Side-chain variation at the interface between a minibinder and an archaeal ACT domain

The starting design is a 72-residue minibinder that lies along an exposed strand of its target, an ACT domain-containing protein from Archaea. Every structure and outcome described here reflects a computational prediction of the interface, and none is a laboratory measurement.

Target sequence: MKEVRILTIDNRGRIVIPQIIRKSLGLTENSQLMLVADSETKEIKINPVGLDTDKKPIKLKITMDDIPGSLAKIASTFGKLGISLMYGESVIVEKDKTAIWTVISPTPDIPMDELKEILEKEGNAKKVEIEENL

Starting design: NKNSKYELDISAEEFEDGSVEGSMNLIYDNGKRKMHYPTSFKGAPELGIDAEELYEIQEKHAKSFIEILDKL

Folding the sequences together gives this model.
């Protein structure tokens, strides 16, 4: 059942998630939520972090060829490493040439430089940019 | 992987300004754990991609990904 509430942002930029919604979603003190804001649509999506992990999230911005199978080859590298994704967004920058796949994943148990190398060599990523402090 | 299962949900929508957005949600279960691959797709109007084409692009990606995962 969908819940509809109108929330007010206070003078410090905070909102309060109503208790009935927190209970229905199993949210508690210190629960982590992922906020995705889209300035073009002016939408905010807030989702619980769905992976049961204590690993810090990292963000990877992956430049790739916009051809069939490119995303799958990069994604299979995450599969080999046993990494589930928390979020992903693919934006086609130039049709049939370039797309950018932005993903959020738990921090893997390998160095970031090694992760970049694996994605580039095995995944054929053109460029990988990693942001560790979300 | 002979014991693997997957759940795949694909959608695509074209908006009034001609932009397209899609969603591909793959859950792949190899018999030992579930792996999640939620990904949206976006295309600007000037790219000339409609919702049907975006749906097909996502479907091709998903099929390729599942084939690779089945070999792991």
């Amino acid at each position: 059942m969908k819940e509809v509430r109108i929330l007010t942002i206070d003078n410090r930029g905070r909102i309060v998630i109503p208790q009935i919604i927190r209970k229905s979603l199993g949210l508690t003190e210190n629960s982590q939520l992922m906020l995705v804001a889209d300035s073009e649509t002016k939408e905010i999506k807030i989702n619980p972090v769905g992976l049961d992990t204590d690993k810090k999230p990292i963000k990877l911005k992956i430049t790739m060829d916009d051809i069939p199978g490119s995303l799958a080859k990069i994604a299979s590298t995450f599969g080999k490493l046993g990494i589930s994704l928390m979020y992903g967004e693919s934006v086609i920058v130039e049709k049939d040439k370039t797309a950018i796949w932005t993903v959020i994943s738990p921090t893997p148990d390998i160095p970031m430089d090694e992760l970049k190398e694996i994605l580039e060599k095995e995944g054929n990523a053109k460029k990988v940019e990693i942001e560790e402090n979300l | 992987n002979k014991n693997s299962k997957y759940e795949l949900d694909i959608s695509a929508e074209e908006f009034e300004d001609g932009s397209v957005e899609g969603s591909m949600n793959l859950i792949y279960d190899n018999g030992k754990r579930k792996m999640h691959y939620p990904t949206s797709f976006k295309g600007a109007p000037e790219l000339g991609i409609d919702a049907e084409e975006l749906y097909e692009i996502q479907e091709k990606h998903a099929k390729s990904f599942i084939e690779i995962l089945d070999k792991l």

The binder's third strand, from His36 to Lys42, pairs through backbone hydrogen bonds with the target segment from Ser84 to Ile92. Beside it, the binder's helix rests on the target helix running from Pro68 to Lys80. Each step mutates the template, meaning the best binder so far, and is judged against it. Mutations are carried forward only where a new template is stated.

In step 1, the binder carrying Y37W/E53K is predicted to underperform the template. Binder Tyr37 originally lies against target Leu85, and binder Glu53 forms a salt bridge with target Lys95. The variant cannot be placed reliably on the target, so crowding by tryptophan and repulsion between lysines are only possible causes.

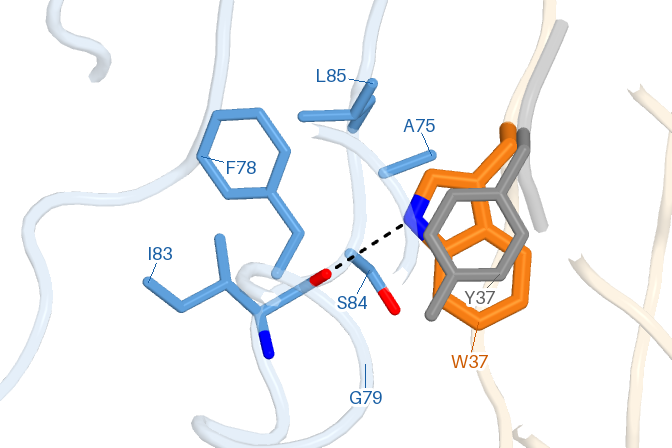
Y37W near target Phe78 and Leu85, with the old side chain in gray, the new one in orange and target residues in blue. These views use one predicted model apiece and draw its polar contacts as dashes; the discussion ignores those that don't recur across predictions.

Step 2 gives the F41L/H61N variant, which is computed to bind about as favorably as the template. Binder position 41 exchanges target Leu71 for Ile92 while staying against Ser90, and position 61 keeps target Leu71 but loses Pro68. Binder Thr39 gains hydrogen bonds to the target backbone, which may offset these losses.

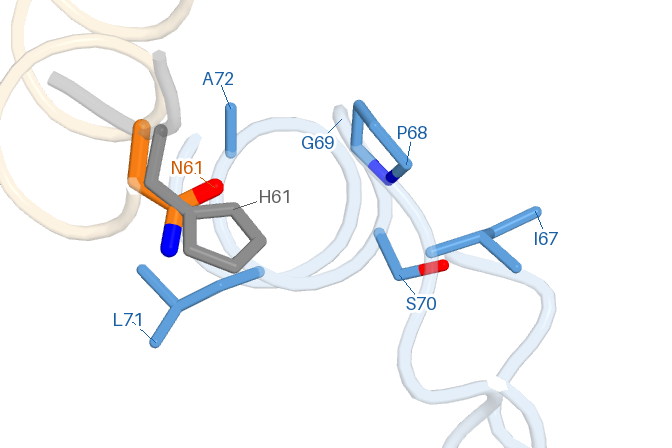
H61N beside target Pro68 and Leu71.

Introducing H36F/P38Y in step 3 is expected to lower binding. In the template, binder His36 and Pro38 pair with the backbone of target Leu85 and Gly88, respectively. The aromatic replacements may disturb this pairing, but no dependable complex emerges to show how.

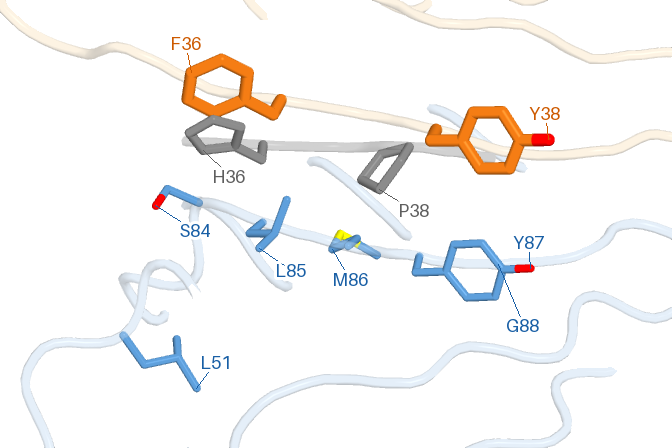
H36F and P38Y near target Leu51, Leu85 and Tyr87.

For mutant K34N/S40L, in step 4, predicted binding is diminished. Binder Lys34 only grazes target Ser84, while binder Ser40 pairs through its backbone with target Gly88 and Ser90. The variant's placement is uncertain, and the old contacts do not explain the loss.

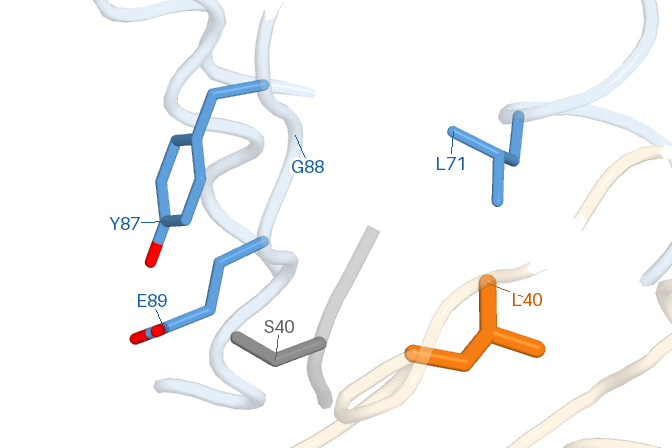
S40L near target Tyr87, Gly88 and Glu89.

With Y37I/F65I included in step 5, the binder is predicted to outbind the template by a wide margin. Binder position 37 moves its contact from target Leu85 to Trp101, while Ile65 covers target Ala72 and Ala75 as the phenylalanine did. Binder Met35 now reaches target Phe78, and binder Thr39 hydrogen-bonds to the backbone of target Gly88 and Glu89. Trading rings for compact aliphatic groups may let strand and helix settle closer, although neither mutation can be credited alone. This variant becomes the template.

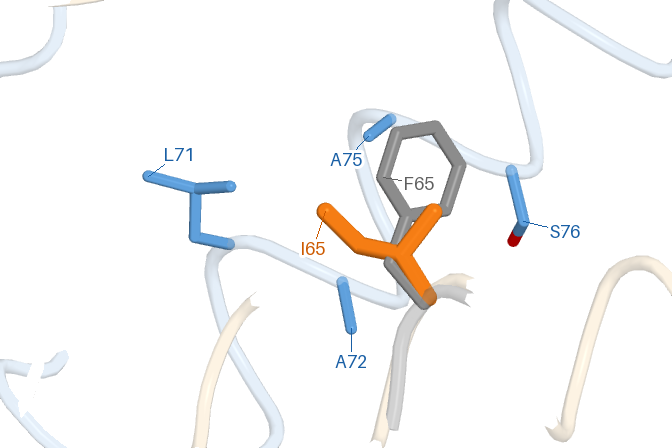
F65I facing target Ala72 and Ala75.

In step 6, the R33Y/L72V variant is predicted to bind less favorably than the template. Binder Arg33 hydrogen-bonds to the backbone of target Gly79, whereas tyrosine simply leans on Gly79 and Lys80. Binder position 72 makes only marginal contact with either side chain. The missing hydrogen bond may matter, as may the separation of binder Met35 from target Phe78.

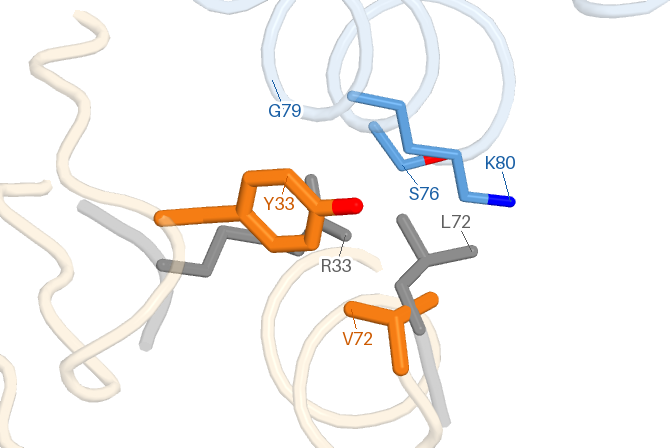
R33Y and L72V around target Ser76, Gly79 and Lys80.

Introducing T39L in step 7 is predicted to lower binding sharply. Binder Thr39 hydrogen-bonds to target Trp101 and to the backbone of Gly88 and Glu89. Leucine extends to target Leu71 and Ser90 but makes none of these bonds, and binder Ile37 loses target Trp101. The added nonpolar contact apparently fails to replace threonine's fit against the strand.

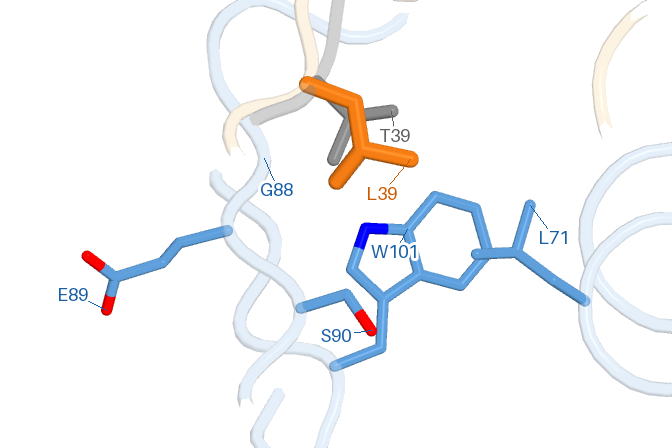
T39L among target Leu71, Gly88 and Trp101.

Step 8 yields mutant S64A/I68E, whose computed binding is enhanced. Binder Ser64 only brushes target Pro68 and Ala72, whereas alanine sits against Pro68. Binder Glu68 retains the isoleucine's contacts with target Ala72 and Ser76, and binder Leu72 gains target Gly79. Alanine favors helices and suits a nonpolar proline ring, and glutamate may suit the nearby target Lys73, but their effects are not separated. Both pass into the new template.

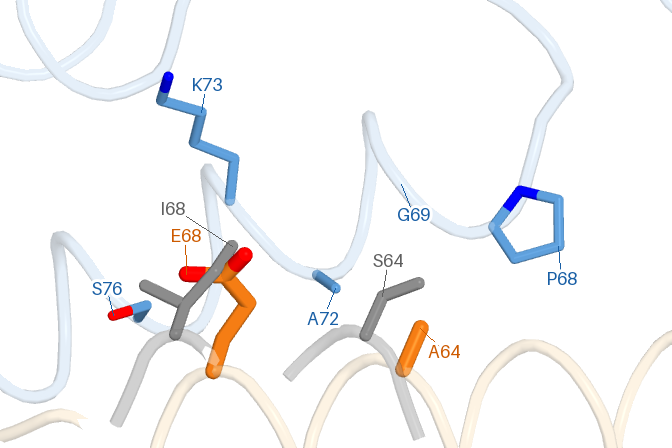
S64A and I68E along target Pro68, Ala72 and Ser76.

With T39V/I49E present in step 9, the binder is expected to fall far short of the template. Valine has threonine's shape without its hydroxyl, and it keeps only a nonpolar contact with target Trp101. Binder Ile49 lies along target Lys95, but glutamate finds no stable partner. Binder Lys42 also loses its backbone pairing with target Ser90. Either mutation could be responsible.

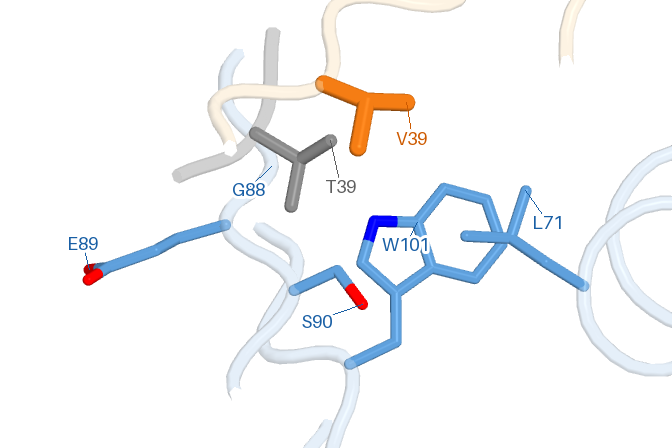
T39V near target Gly88, Glu89 and Trp101.

In the modelled complex of step 10, the F41Q/K42V variant binds far less favorably than the template. Glutamine loses the phenylalanine's contact with target Leu71. Valine still touches target Glu89 but gives up the salt bridge to it, along with backbone pairing to Ile92. Hydrophobic and electrostatic losses plausibly add together.

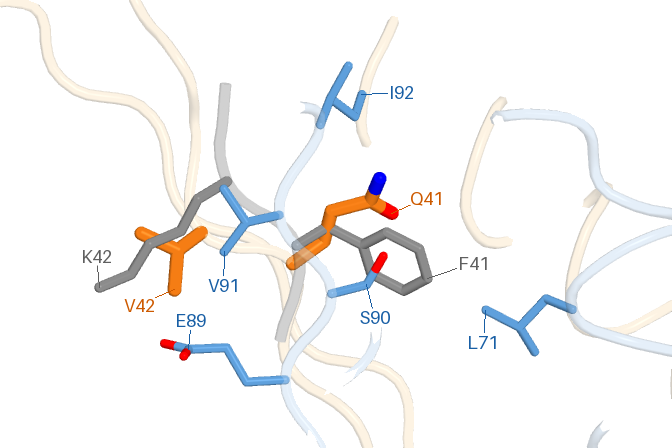
F41Q and K42V near target Leu71, Glu89 and Ile92.

Introducing T39F in step 11 lowers predicted binding. The ring spreads across the target strand to Leu71, Trp101 and Val103, but the threonine's hydrogen bonds disappear and binder Ile37 again loses target Trp101. The penalty is milder than with leucine, so size alone does not seem to govern this position.

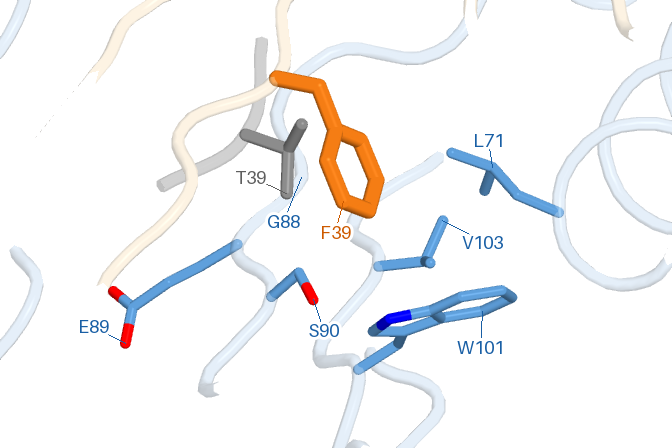
T39F among target Leu71, Trp101 and Val103.

For mutant T39L/H61W, in step 12, modelled binding is greatly diminished. Leucine again removes the threonine's hydrogen bonds, while tryptophan keeps the histidine's contacts with target Pro68 and Leu71. Binder Met35, Ile37 and Phe41 lose target Ala75, Trp101 and Leu71, respectively. T39L alone is similarly costly on an earlier template, so it is the likelier cause.

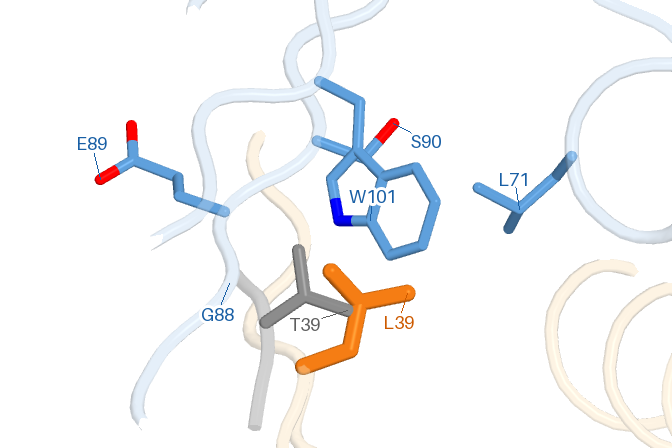
T39L beside target Gly88, Glu89 and Trp101.

When M35I/S40T is included in step 13, the binder is predicted to trail the template. Binder Met35 spans target Ala75, Phe78 and Gly79, whereas the shorter, branched isoleucine reaches only Gly79. Binder Thr40 preserves the strand pairing and adds a hydrogen bond to the backbone of target Gly88. The contacts therefore point to the lost reach of methionine, without proving it responsible.

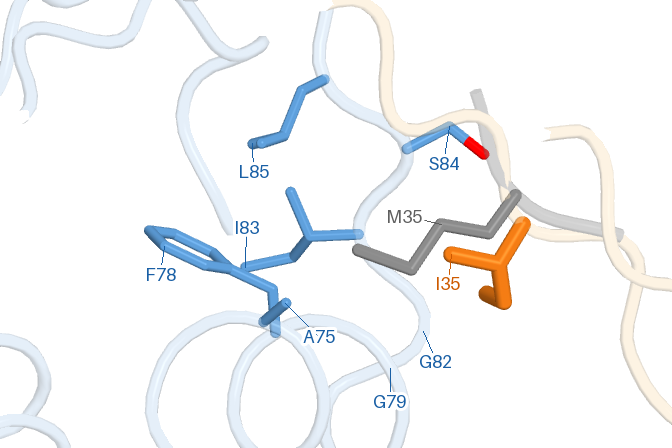
M35I near target Ala75, Phe78 and Gly79.

The T39N/K42I variant of step 14 is computed to bind less favorably than the template. Asparagine hydrogen-bonds to target Ser90, Trp101 and the Glu89 backbone, while isoleucine lies against target Glu89 and Val91 without a salt bridge. Binder Ile37 shifts from target Trp101 to Leu85. Retaining a polar group at binder position 39 seems insufficient in this combination.

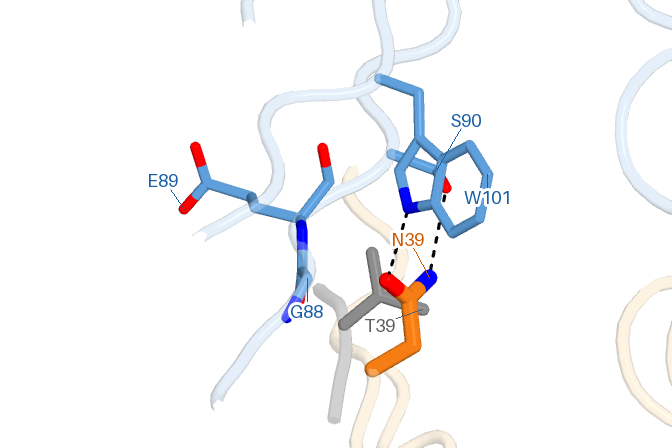
T39N beside target Glu89, Ser90 and Trp101.

Introducing H61N in step 15 is expected to leave binding essentially intact. As in step 2, asparagine keeps target Leu71 and releases Pro68. A few other contacts along the binder helix also lapse at no clear cost, suggesting that the histidine ring is dispensable.

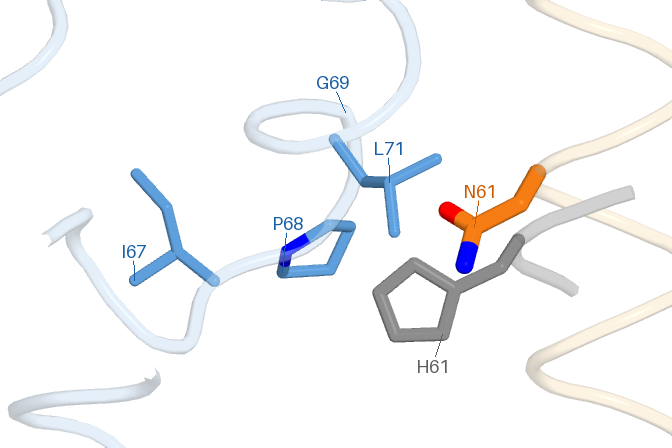
H61N near target Ile67, Pro68 and Leu71.

Step 16 gives mutant P38Q/F41Q, with strongly diminished predicted binding. Binder position 38 trades side-chain contact with target Leu85 and Met86 for Tyr87, and position 41 again loses target Leu71. New backbone bonds form to target Ser84 and Met86, but binder Met35 leaves target Ala75 and Phe78. Extra strand pairing appears not to compensate for a looser grip on the target helix.

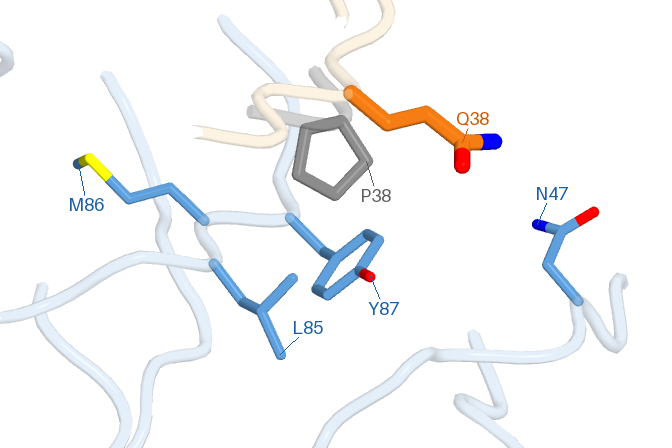
P38Q near target Leu85, Met86 and Tyr87.

With S40I in place in step 17, the binder is predicted to outbind the template. Like serine, isoleucine contacts the target through backbone pairing with Gly88 and Ser90. The neighboring binder Thr39 loses its hydrogen bonds to the target backbone and instead nestles against target Glu89 and Ser90. The contacts do not clearly explain the gain, but a beta-branched residue may steady the strand. Leucine in step 4 lacks that branching, and any benefit from threonine in step 13 could be masked by M35I. The S40I variant becomes the template.

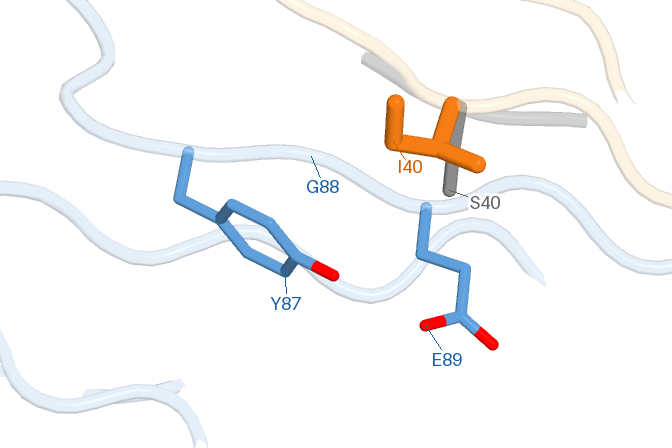
S40I alongside target Tyr87, Gly88 and Glu89.

In step 18, the K42A/E68M variant is predicted to bind less favorably than the template. Alanine maintains backbone pairing but loses both the salt bridge and the side-chain contact with target Glu89. Methionine keeps target Ala72 and Ser76 and adds Lys73, so removal of the binder's lysine is the more plausible cause.

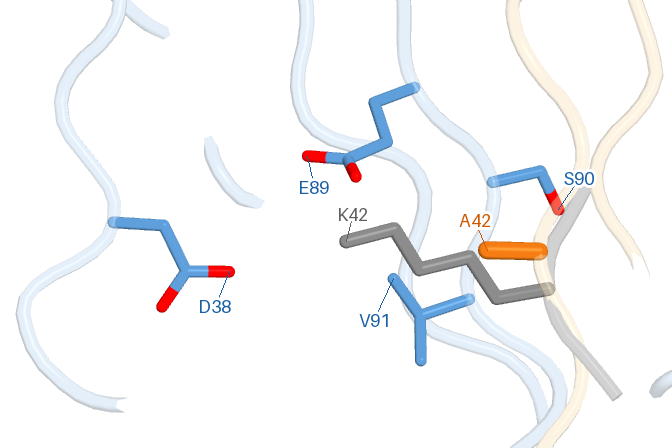
K42A near target Asp38 and Glu89.

Introducing R33V/T39I in step 19 leaves predicted binding about unchanged. Valine touches target Gly79 without the arginine's hydrogen bond. Isoleucine meets target Leu71 and Trp101 in place of the threonine's strand contacts and its hydrogen bond to Trp101, and binder Ile37 loses that tryptophan. This tolerance may arise because isoleucine is beta-branched and because, in this template, binder Thr39 has no hydrogen bonds to the target backbone left to lose. Compensation by R33V is also possible.

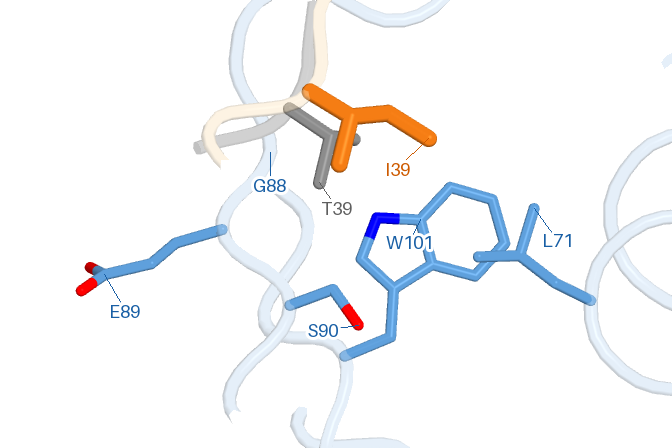
T39I among target Leu71, Ser90 and Trp101.

The best design in the series is the step 17 variant, which carries Y37I/S40I/S64A/F65I/I68E. It has a confidently modelled interface and is predicted to bind far better than the starting design.

Final design: NKNSKYELDISAEEFEDGSVEGSMNLIYDNGKRKMHIPTIFKGAPELGIDAEELYEIQEKHAKAIIEELDKL

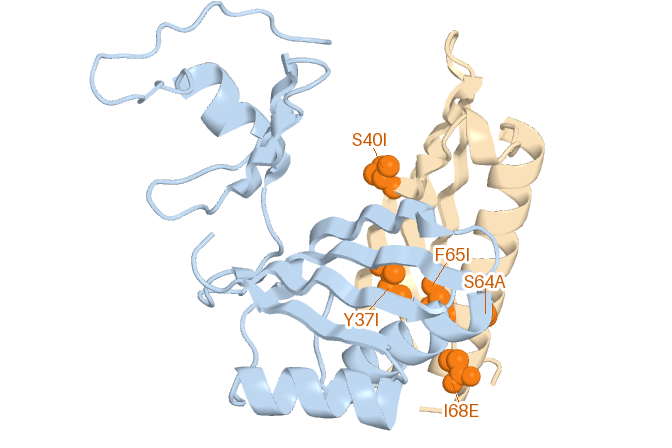
The whole final complex, with the target in pale blue, the binder in pale orange and the side chains that differ from the start as orange spheres.

Against this target, the predictions favor a binder strand that pairs with target Leu85, Gly88 and Ser90 while its side chains reach the adjacent helix and Trp101. On that strand they favor a long, flexible Met35 against target Ala75 and Phe78, a compact Ile37, a beta-branched Ile40, and a small, polar Thr39 that hydrogen-bonds to target Trp101. They also favor a hydrophobic residue at binder position 41 and a positive charge at 42, opposite target Glu89. On the binder helix, Ala64, Ile65 and Glu68 suit the target surface from Pro68 to Ser76, and position 61 accepts histidine or asparagine. Except at binder positions 39, 40 and 61, these preferences are inferred from paired mutations.

The predictions disfavor leucine or phenylalanine at binder position 39, although isoleucine is tolerated alongside Val33 and Ile40. They also disfavor variants that put glutamine at 41, remove the charge at 42 or shorten Met35. Overall, they reward side chains that fit closely around the paired strands more than those that merely touch more of the target.